Q: Which surface of the target, a PE domain-containing protein from Kribbella, does this small helical binder cover?

Target: MNDEDLNIDWAVLDVEGVAQVIERAARSISKNEKYRHAVEIEDLEQDARILVATKEDLQECAYGDELGLLHHRLVQDLKDQYKTKAKHADKLTSYDVLLEKAGVE

Starting binder: SEEEELEAFLKALEPEMEQLFEEFKENIEEARGMSPRQIRRFIFRRLRRFFRRKGGRKYPQVFRRAVKRMIALVLALIA

Predicted structure:
């Protein structure tokens, strides 16, 4: 069994408090002006579940009752994951504004 | 039954927890040289291996309690 198989643990999502941390982390990102145009909250929640179920350092926090640290690290991981999507959304919005001002619509 | 399976698992877990704690006591100077993060990771990985080997993947709350308890015992031991 390789390291990736050892890190996959869907049962972690049933640990007390973890679902609430996931919801709060996703909501934090969805309200952030930099990211809110790039992703929907349901997608953020699912991505957060996948991150917690597949990353050992997040699982250590969940099982070690470090829910504040879990929240902090989960928010950072979500931000890292969506940096490229946020940049693309900003660029498309900028093009839309330029096209509207030019009357090409 | 589900109750009989859980009881059998808990009976197997108890000596594993005792053995893990005894390892820390026997190697206390090495344990005192470890950071709290290193201790937590070692305990997490060691108990995860036991739980996976003994069919404990379906008991995440038992796993959480076991990890939390062992971390508390070891940190108190080396304090």

A: In the predicted complex it covers a helical face of the target, with neighbouring loops. The helices supply Ala11, Asp14, Glu56, Asp57, Gln59, Glu60, Ala62, Tyr63, Gly64 and Arg73; the loops supply Leu6, Asn7, Ile8, Val15, Glu16 and Asp65. The patch is mostly acidic, with Tyr63 as its large aromatic surface and Arg73 as a lone positive charge. Binding has not been measured: structures and outcomes alike are computed.

Q: How well is the starting design placed on that surface?

A: Not well enough to assign contacts. Its pose is uncertain, so early comparisons rest on general chemistry until a design settles.

Q: Start with Phe44, on the binder's helix 3. Does predicted binding survive F44W intact?

A: No, it weakens. Neither Phe44 nor Trp44 has a dependable position, so no contact explains the loss. Both side chains are aromatic, but Trp is larger, and that extra bulk may be unwelcome. The starting design remains the best so far.

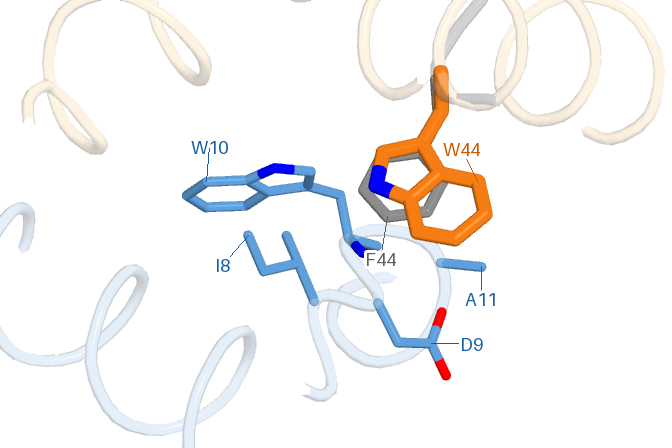
F44W, with the old side chain gray, the new one orange and target residues Ile8, Asp9, Trp10 and Ala11 blue; the old binder is laid onto the new pose. Here and below, any dashes link polar atoms that lie close in one sampled model; the discussion ignores those that don't recur across predictions.

Q: Arg57 sits in the loop between helices 3 and 4. Might the R57S variant be expected to bind the target more poorly?

A: No; predicted binding should be similar. The edit swaps a long, positive side chain for a small, neutral one, and neither version is placed reliably. A plausible inference is that this design does not depend on the charge at 57. The edit is not carried forward, so Arg57 stays.

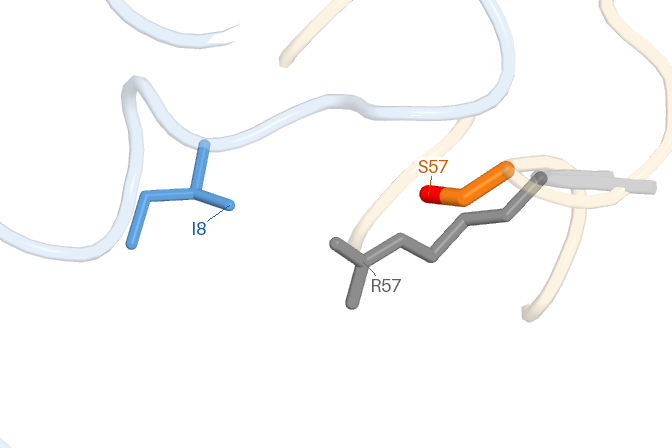
R57S, with target residue Ile8.

Q: Back on helix 3, in the computational model, does R45Y tighten or loosen the complex with the target?

A: It loosens the complex. Arg45 has no trustworthy contacts in the starting design, and Tyr45 gains none. Since the target surface is rich in Asp and Glu, the likely cost is the lost positive charge. Arg45 is kept.

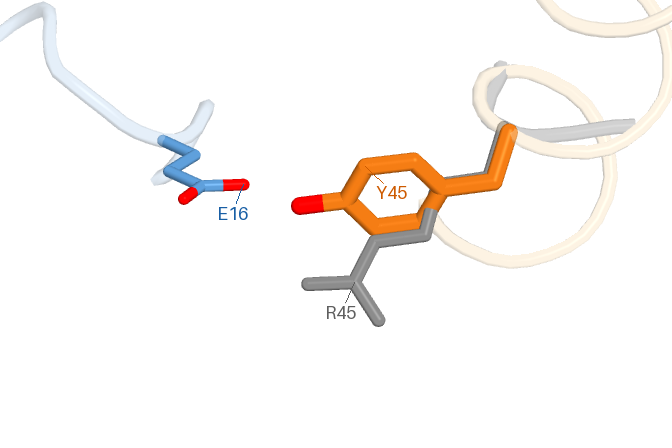
R45Y, with target residue Glu16 and the old binder laid onto the new pose.

Q: Pro60 lies in helix 4, just after the loop. In what direction, if any, would P60W move predicted binding to the target?

A: Downward. The pose is unsettled with either residue, so the contacts are silent on the cause. Trp is much bulkier than Pro, and may be too large for this position. The best design so far keeps Pro60.

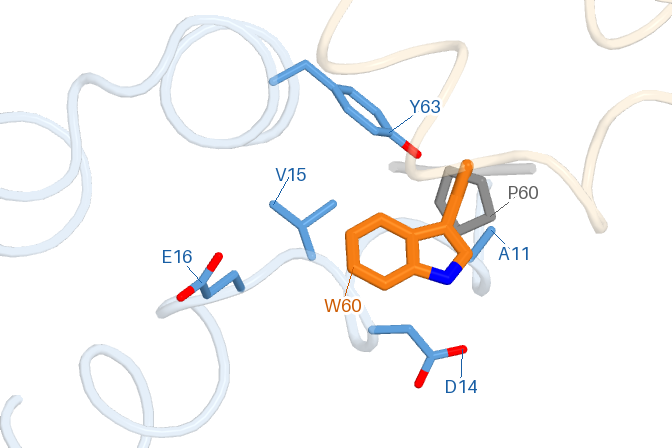
P60W, with target residues Ala11, Asp14, Val15, Glu16 and Tyr63.

Q: Position 44 again, this time with a charged residue. Determine whether the F44K variant retains, exceeds, or falls short of the predicted binding of the best design so far.

A: It falls short of it. No contact can be assigned before or after. Lys does bring a positive charge to an acidic target, but it gives up the greasy aromatic ring, which probably matters more here. Phe44 stays.

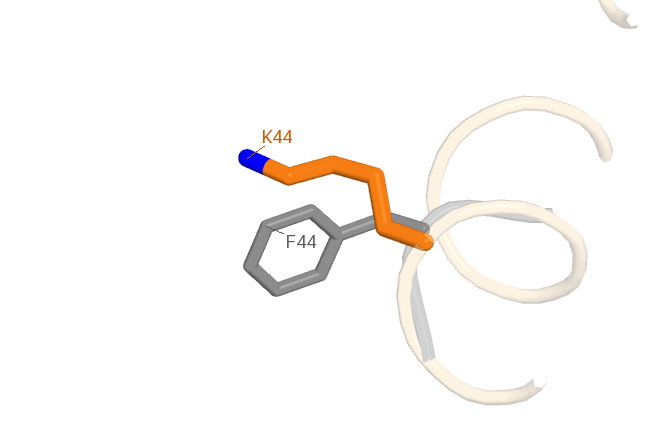
F44K, with the old binder laid onto the new pose and no target residue close enough to be drawn.

Q: R48Y changes another helix 3 arginine. Would you expect it to help this binder engage the target?

A: No, the prediction is that it should hinder engagement. As with R45Y, an Arg becomes a neutral aromatic residue, and neither version is confidently docked. Loss of positive charge opposite an acidic surface is again the simplest inference. Arg48 remains in the best design so far.

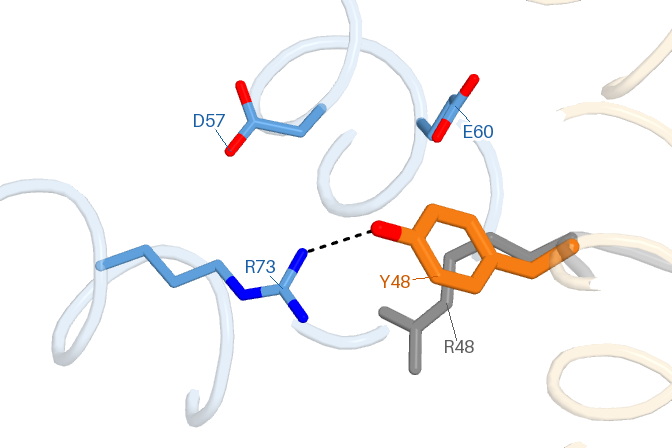
R48Y, with target residues Asp57, Glu60 and Arg73 and the old binder laid onto the new pose.

Q: Now Gln61, next to Pro60 on helix 4. Does predicted binding survive Q61N intact?

A: Yes, and it improves by a large margin. Gln61 had no dependable contacts; Asn61 uses its side chain to hydrogen-bond to the target backbone at Asp14 and Glu16. Both residues carry an amide, but Asn is shorter, which may suit the space beside that backbone. Q61N is carried forward, and this design becomes the best so far.

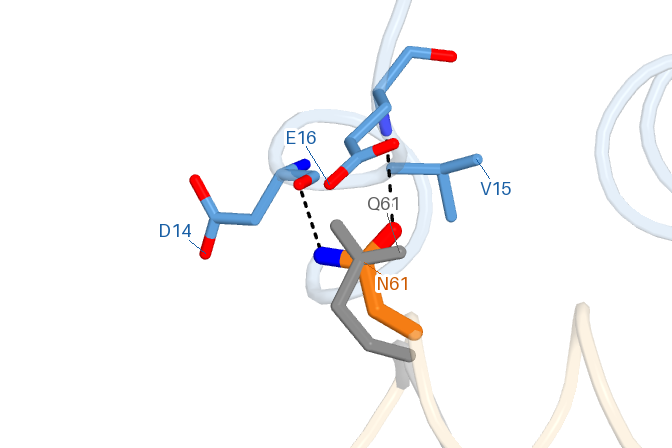
Q61N, with target residues Asp14, Val15 and Glu16.

Q: With Asn61 in place, might the N61M variant be expected to bind the target more poorly?

A: Yes, much poorer binding is expected. Asn61's hydrogen bonds to the backbone of Asp14 and Glu16 disappear, and the complex no longer has a reliable pose. Met is longer and nonpolar, so it cannot replace those bonds with its side chain. Asn61 is retained.

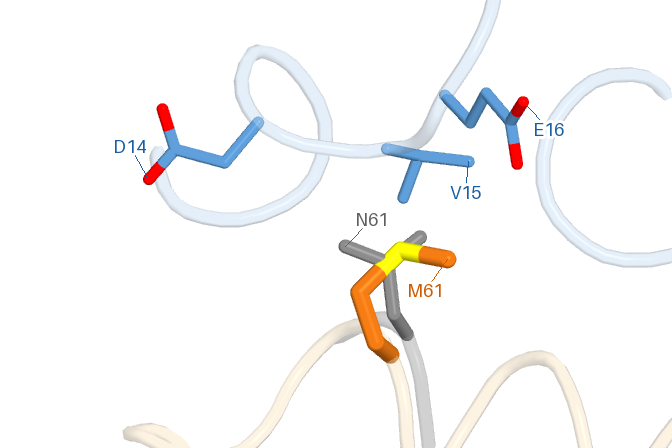
N61M, with target residues Asp14, Val15 and Glu16.

Q: Tyr can form hydrogen bonds, unlike Met. In the computational model, does N61Y tighten or loosen the complex with the target?

A: It loosens the complex severely. The backbone hydrogen bonds at Asp14 and Glu16 are lost along with the settled pose. Tyr has a polar hydroxyl, but it sits on a large ring, and the likely problem is size. The best design so far still has Asn61.

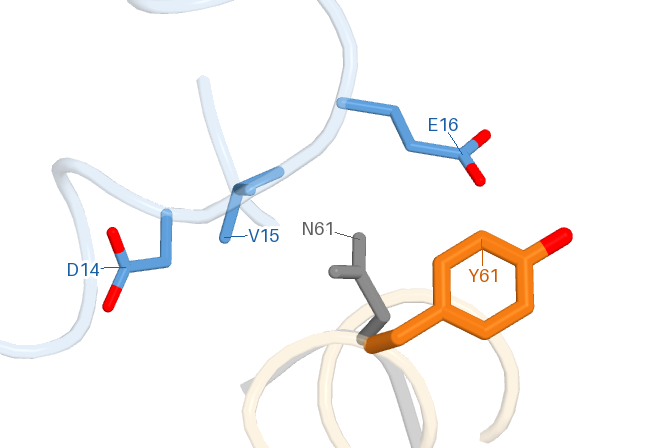
N61Y, with target residues Asp14, Val15 and Glu16 and the variant laid onto the earlier design's pose.

Q: One turn along helix 4 is Arg64. In what direction, if any, would R64V move predicted binding to the target?

A: Sharply downward. Arg64 lies against the target's Val15 and Tyr63 and forms a salt bridge with Glu16. Val64 leaves the model without a confident arrangement. Val is nonpolar but short and uncharged, so it cannot keep the salt bridge, which probably accounts for much of the loss. Arg64 stays.

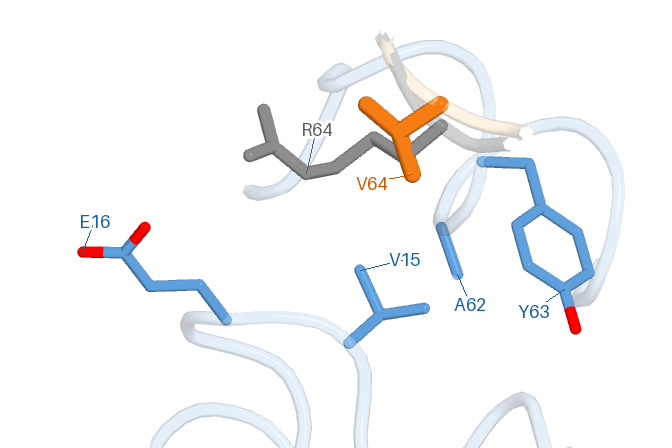
R64V, with target residues Val15, Glu16, Ala62 and Tyr63.

Q: Arg37, on helix 3, is close to the target's Arg73, and the two are both positive. Determine whether the R37F variant retains, exceeds, or falls short of the predicted binding of the best design so far.

A: It falls far short of it. Removing one of two neighbouring like charges might seem favourable, yet the Phe37 version has no dependable pose. The listed contact does not explain this result, and the reason remains open. Arg37 is kept.

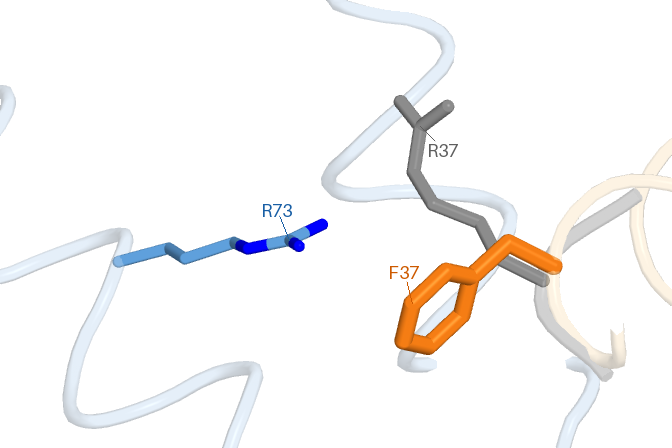
R37F, with target residue Arg73 and the variant laid onto the earlier design's pose.

Q: F44W can be tried again, now that Asn61 is present. Would you expect it to help this binder engage the target?

A: No, it should hinder engagement considerably, according to the prediction. Phe44 rests against Glu56, Gln59, Glu60 and Tyr63, and Trp44 touches the same residues. The contacts therefore don't account for the drop; Trp's greater bulk fitting less comfortably is only a possibility. Phe44 remains.

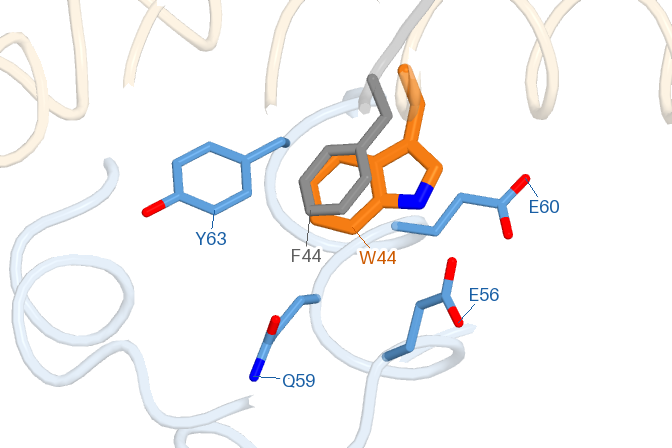
F44W in the design carrying Asn61, with target residues Glu56, Gln59, Glu60 and Tyr63.

Q: What about a smaller greasy residue at the same place: does predicted binding survive F44L intact?

A: No, it weakens greatly. Phe44's contacts with Glu56, Gln59, Glu60 and Tyr63 can no longer be assigned, because the Leu44 version lacks a trustworthy pose. Leu is hydrophobic but has no aromatic ring, so greasiness alone appears insufficient. The best design so far is unchanged.

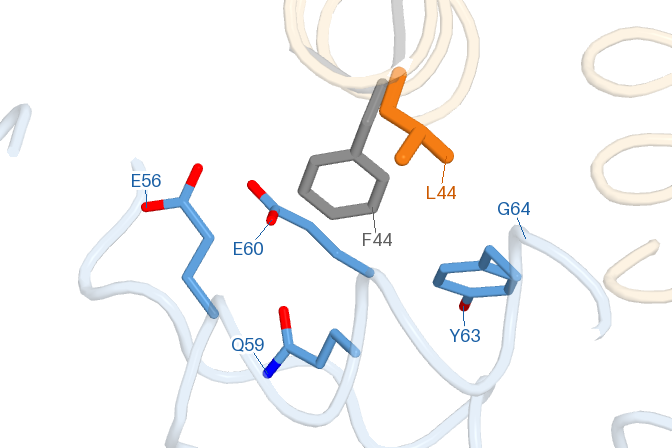
F44L, with target residues Glu56, Gln59, Glu60, Tyr63 and Gly64.

Q: Position 61 faces an acidic stretch of the target. Might the N61K variant be expected to bind more poorly?

A: Yes, far poorer binding is expected. The side-chain hydrogen bonds from Asn61 to the backbone of Asp14 and Glu16 vanish, and no confident pose replaces them. Lys offers a charge opposite to that of the nearby acids, but it is much longer than Asn, and the charge does not appear to compensate. Asn61 stays.

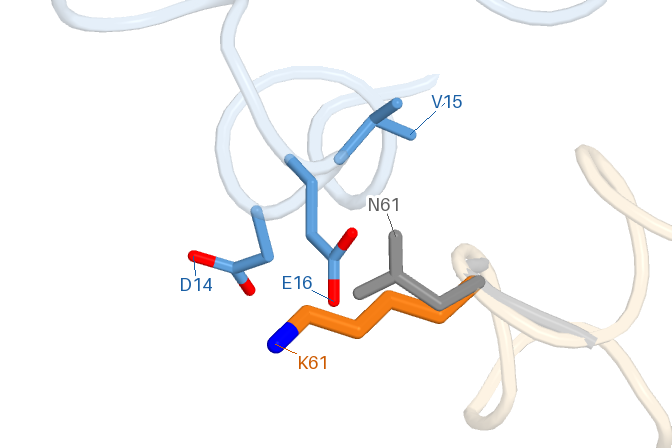
N61K, with target residues Asp14, Val15 and Glu16 and the variant laid onto the earlier design's pose.

Q: Arg52 is near the end of helix 3. In the computational model, does R52H tighten or loosen the complex with the target?

A: It loosens the complex. Arg52 makes only light contact with Asn7 and Ile8, and His52 holds no lasting contact with the target at all. His is shorter and usually carries less positive charge, so it may reach this loop less well. Arg52 is retained.

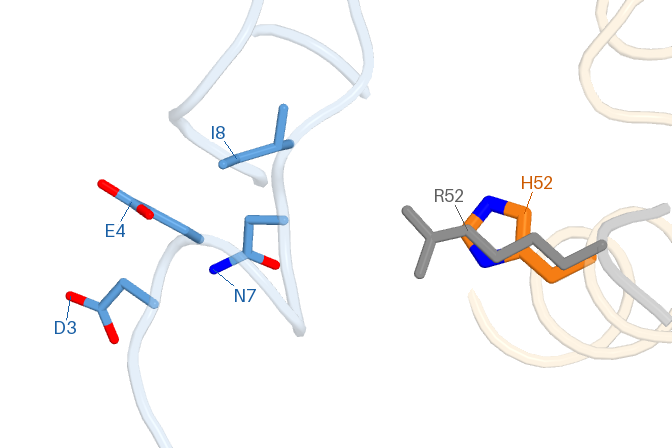
R52H, with target residues Asp3, Glu4, Asn7 and Ile8.

Q: Phe63, on helix 4, lies against the target's Tyr63. In what direction, if any, would F63M move predicted binding?

A: Upward, by a wide margin. Met63 still lies against Tyr63, so the direct contact is preserved. The gains appear elsewhere: Arg41 forms a salt bridge with Asp57 and a hydrogen bond from its own backbone to Glu60, while Val67 now meets Tyr63. Perhaps the more flexible Met lets the surrounding residues settle better. F63M is carried forward alongside Q61N.

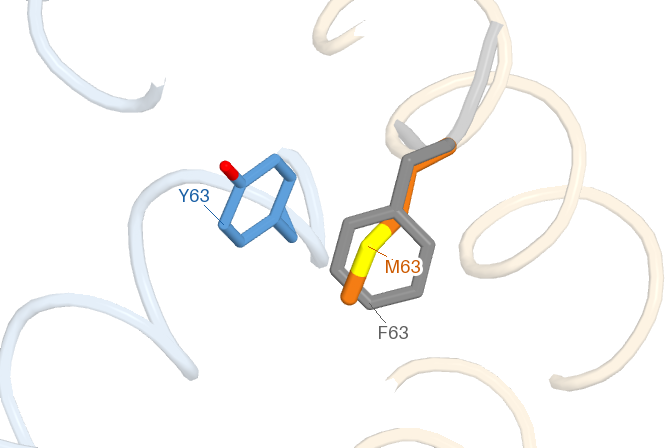
F63M, with target residue Tyr63.

Q: Which design is the best overall?

A: The one carrying both Q61N and F63M. It is predicted to be far better than the starting design, and its modelled interface is confident.

Best design: SEEEELEAFLKALEPEMEQLFEEFKENIEEARGMSPRQIRRFIFRRLRRFFRRKGGRKYPNVMRRAVKRMIALVLALIA

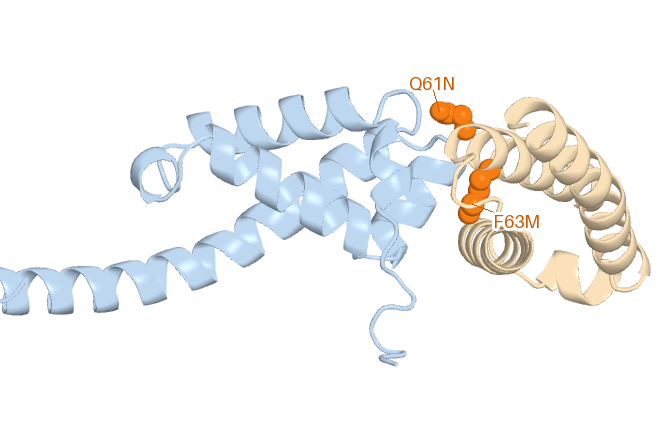
The whole final complex, with the target pale blue, the binder pale orange and the side chains that differ from the start shown as orange spheres.

Q: So what does this target want from a binder?

A: The predictions favor a positive helix 3 against the acidic face. In the final model, Arg41 forms salt bridges with Asp57 and Glu60, and Arg45 and Arg48 do so with Glu56. Arg48 also hydrogen-bonds to Asn7. Tyr is unfavorable at 45 and 48, although those edits were judged before the pose was settled. Arg52 reaches the backbone of Leu6, and His is a poorer choice there.

Q: And among the less charged positions?

A: Position 44 favors Phe, set against Glu56, Gln59, Glu60 and Tyr63; Trp, Leu and Lys all do worse. Position 61 favors the short amide of Asn, which bonds to the backbone of Asp14 and Glu16. Gln, Met, Tyr and Lys are all longer or bulkier, and all are predicted to be worse. Met is favored over Phe at 63, where it meets Tyr63 together with Val67. Pro60 touches Ala11, and Trp is disfavored in its place.

Q: What completes helix 4, and what should a designer avoid?

A: Arg64 pairs with Glu16 while covering Val15 and Tyr63, and Lys68 pairs with Asp65, though Lys68 itself is untested. The predictions advise against giving up Arg64's charge, enlarging residue 61 or replacing Phe44. Two positions call for caution. Arg37 is best left alone despite its closeness to Arg73, for reasons the contacts don't show. Arg57 bonds to the backbone of Ile8 in the final model, yet Ser did about as well in the starting design, so its importance is unsettled.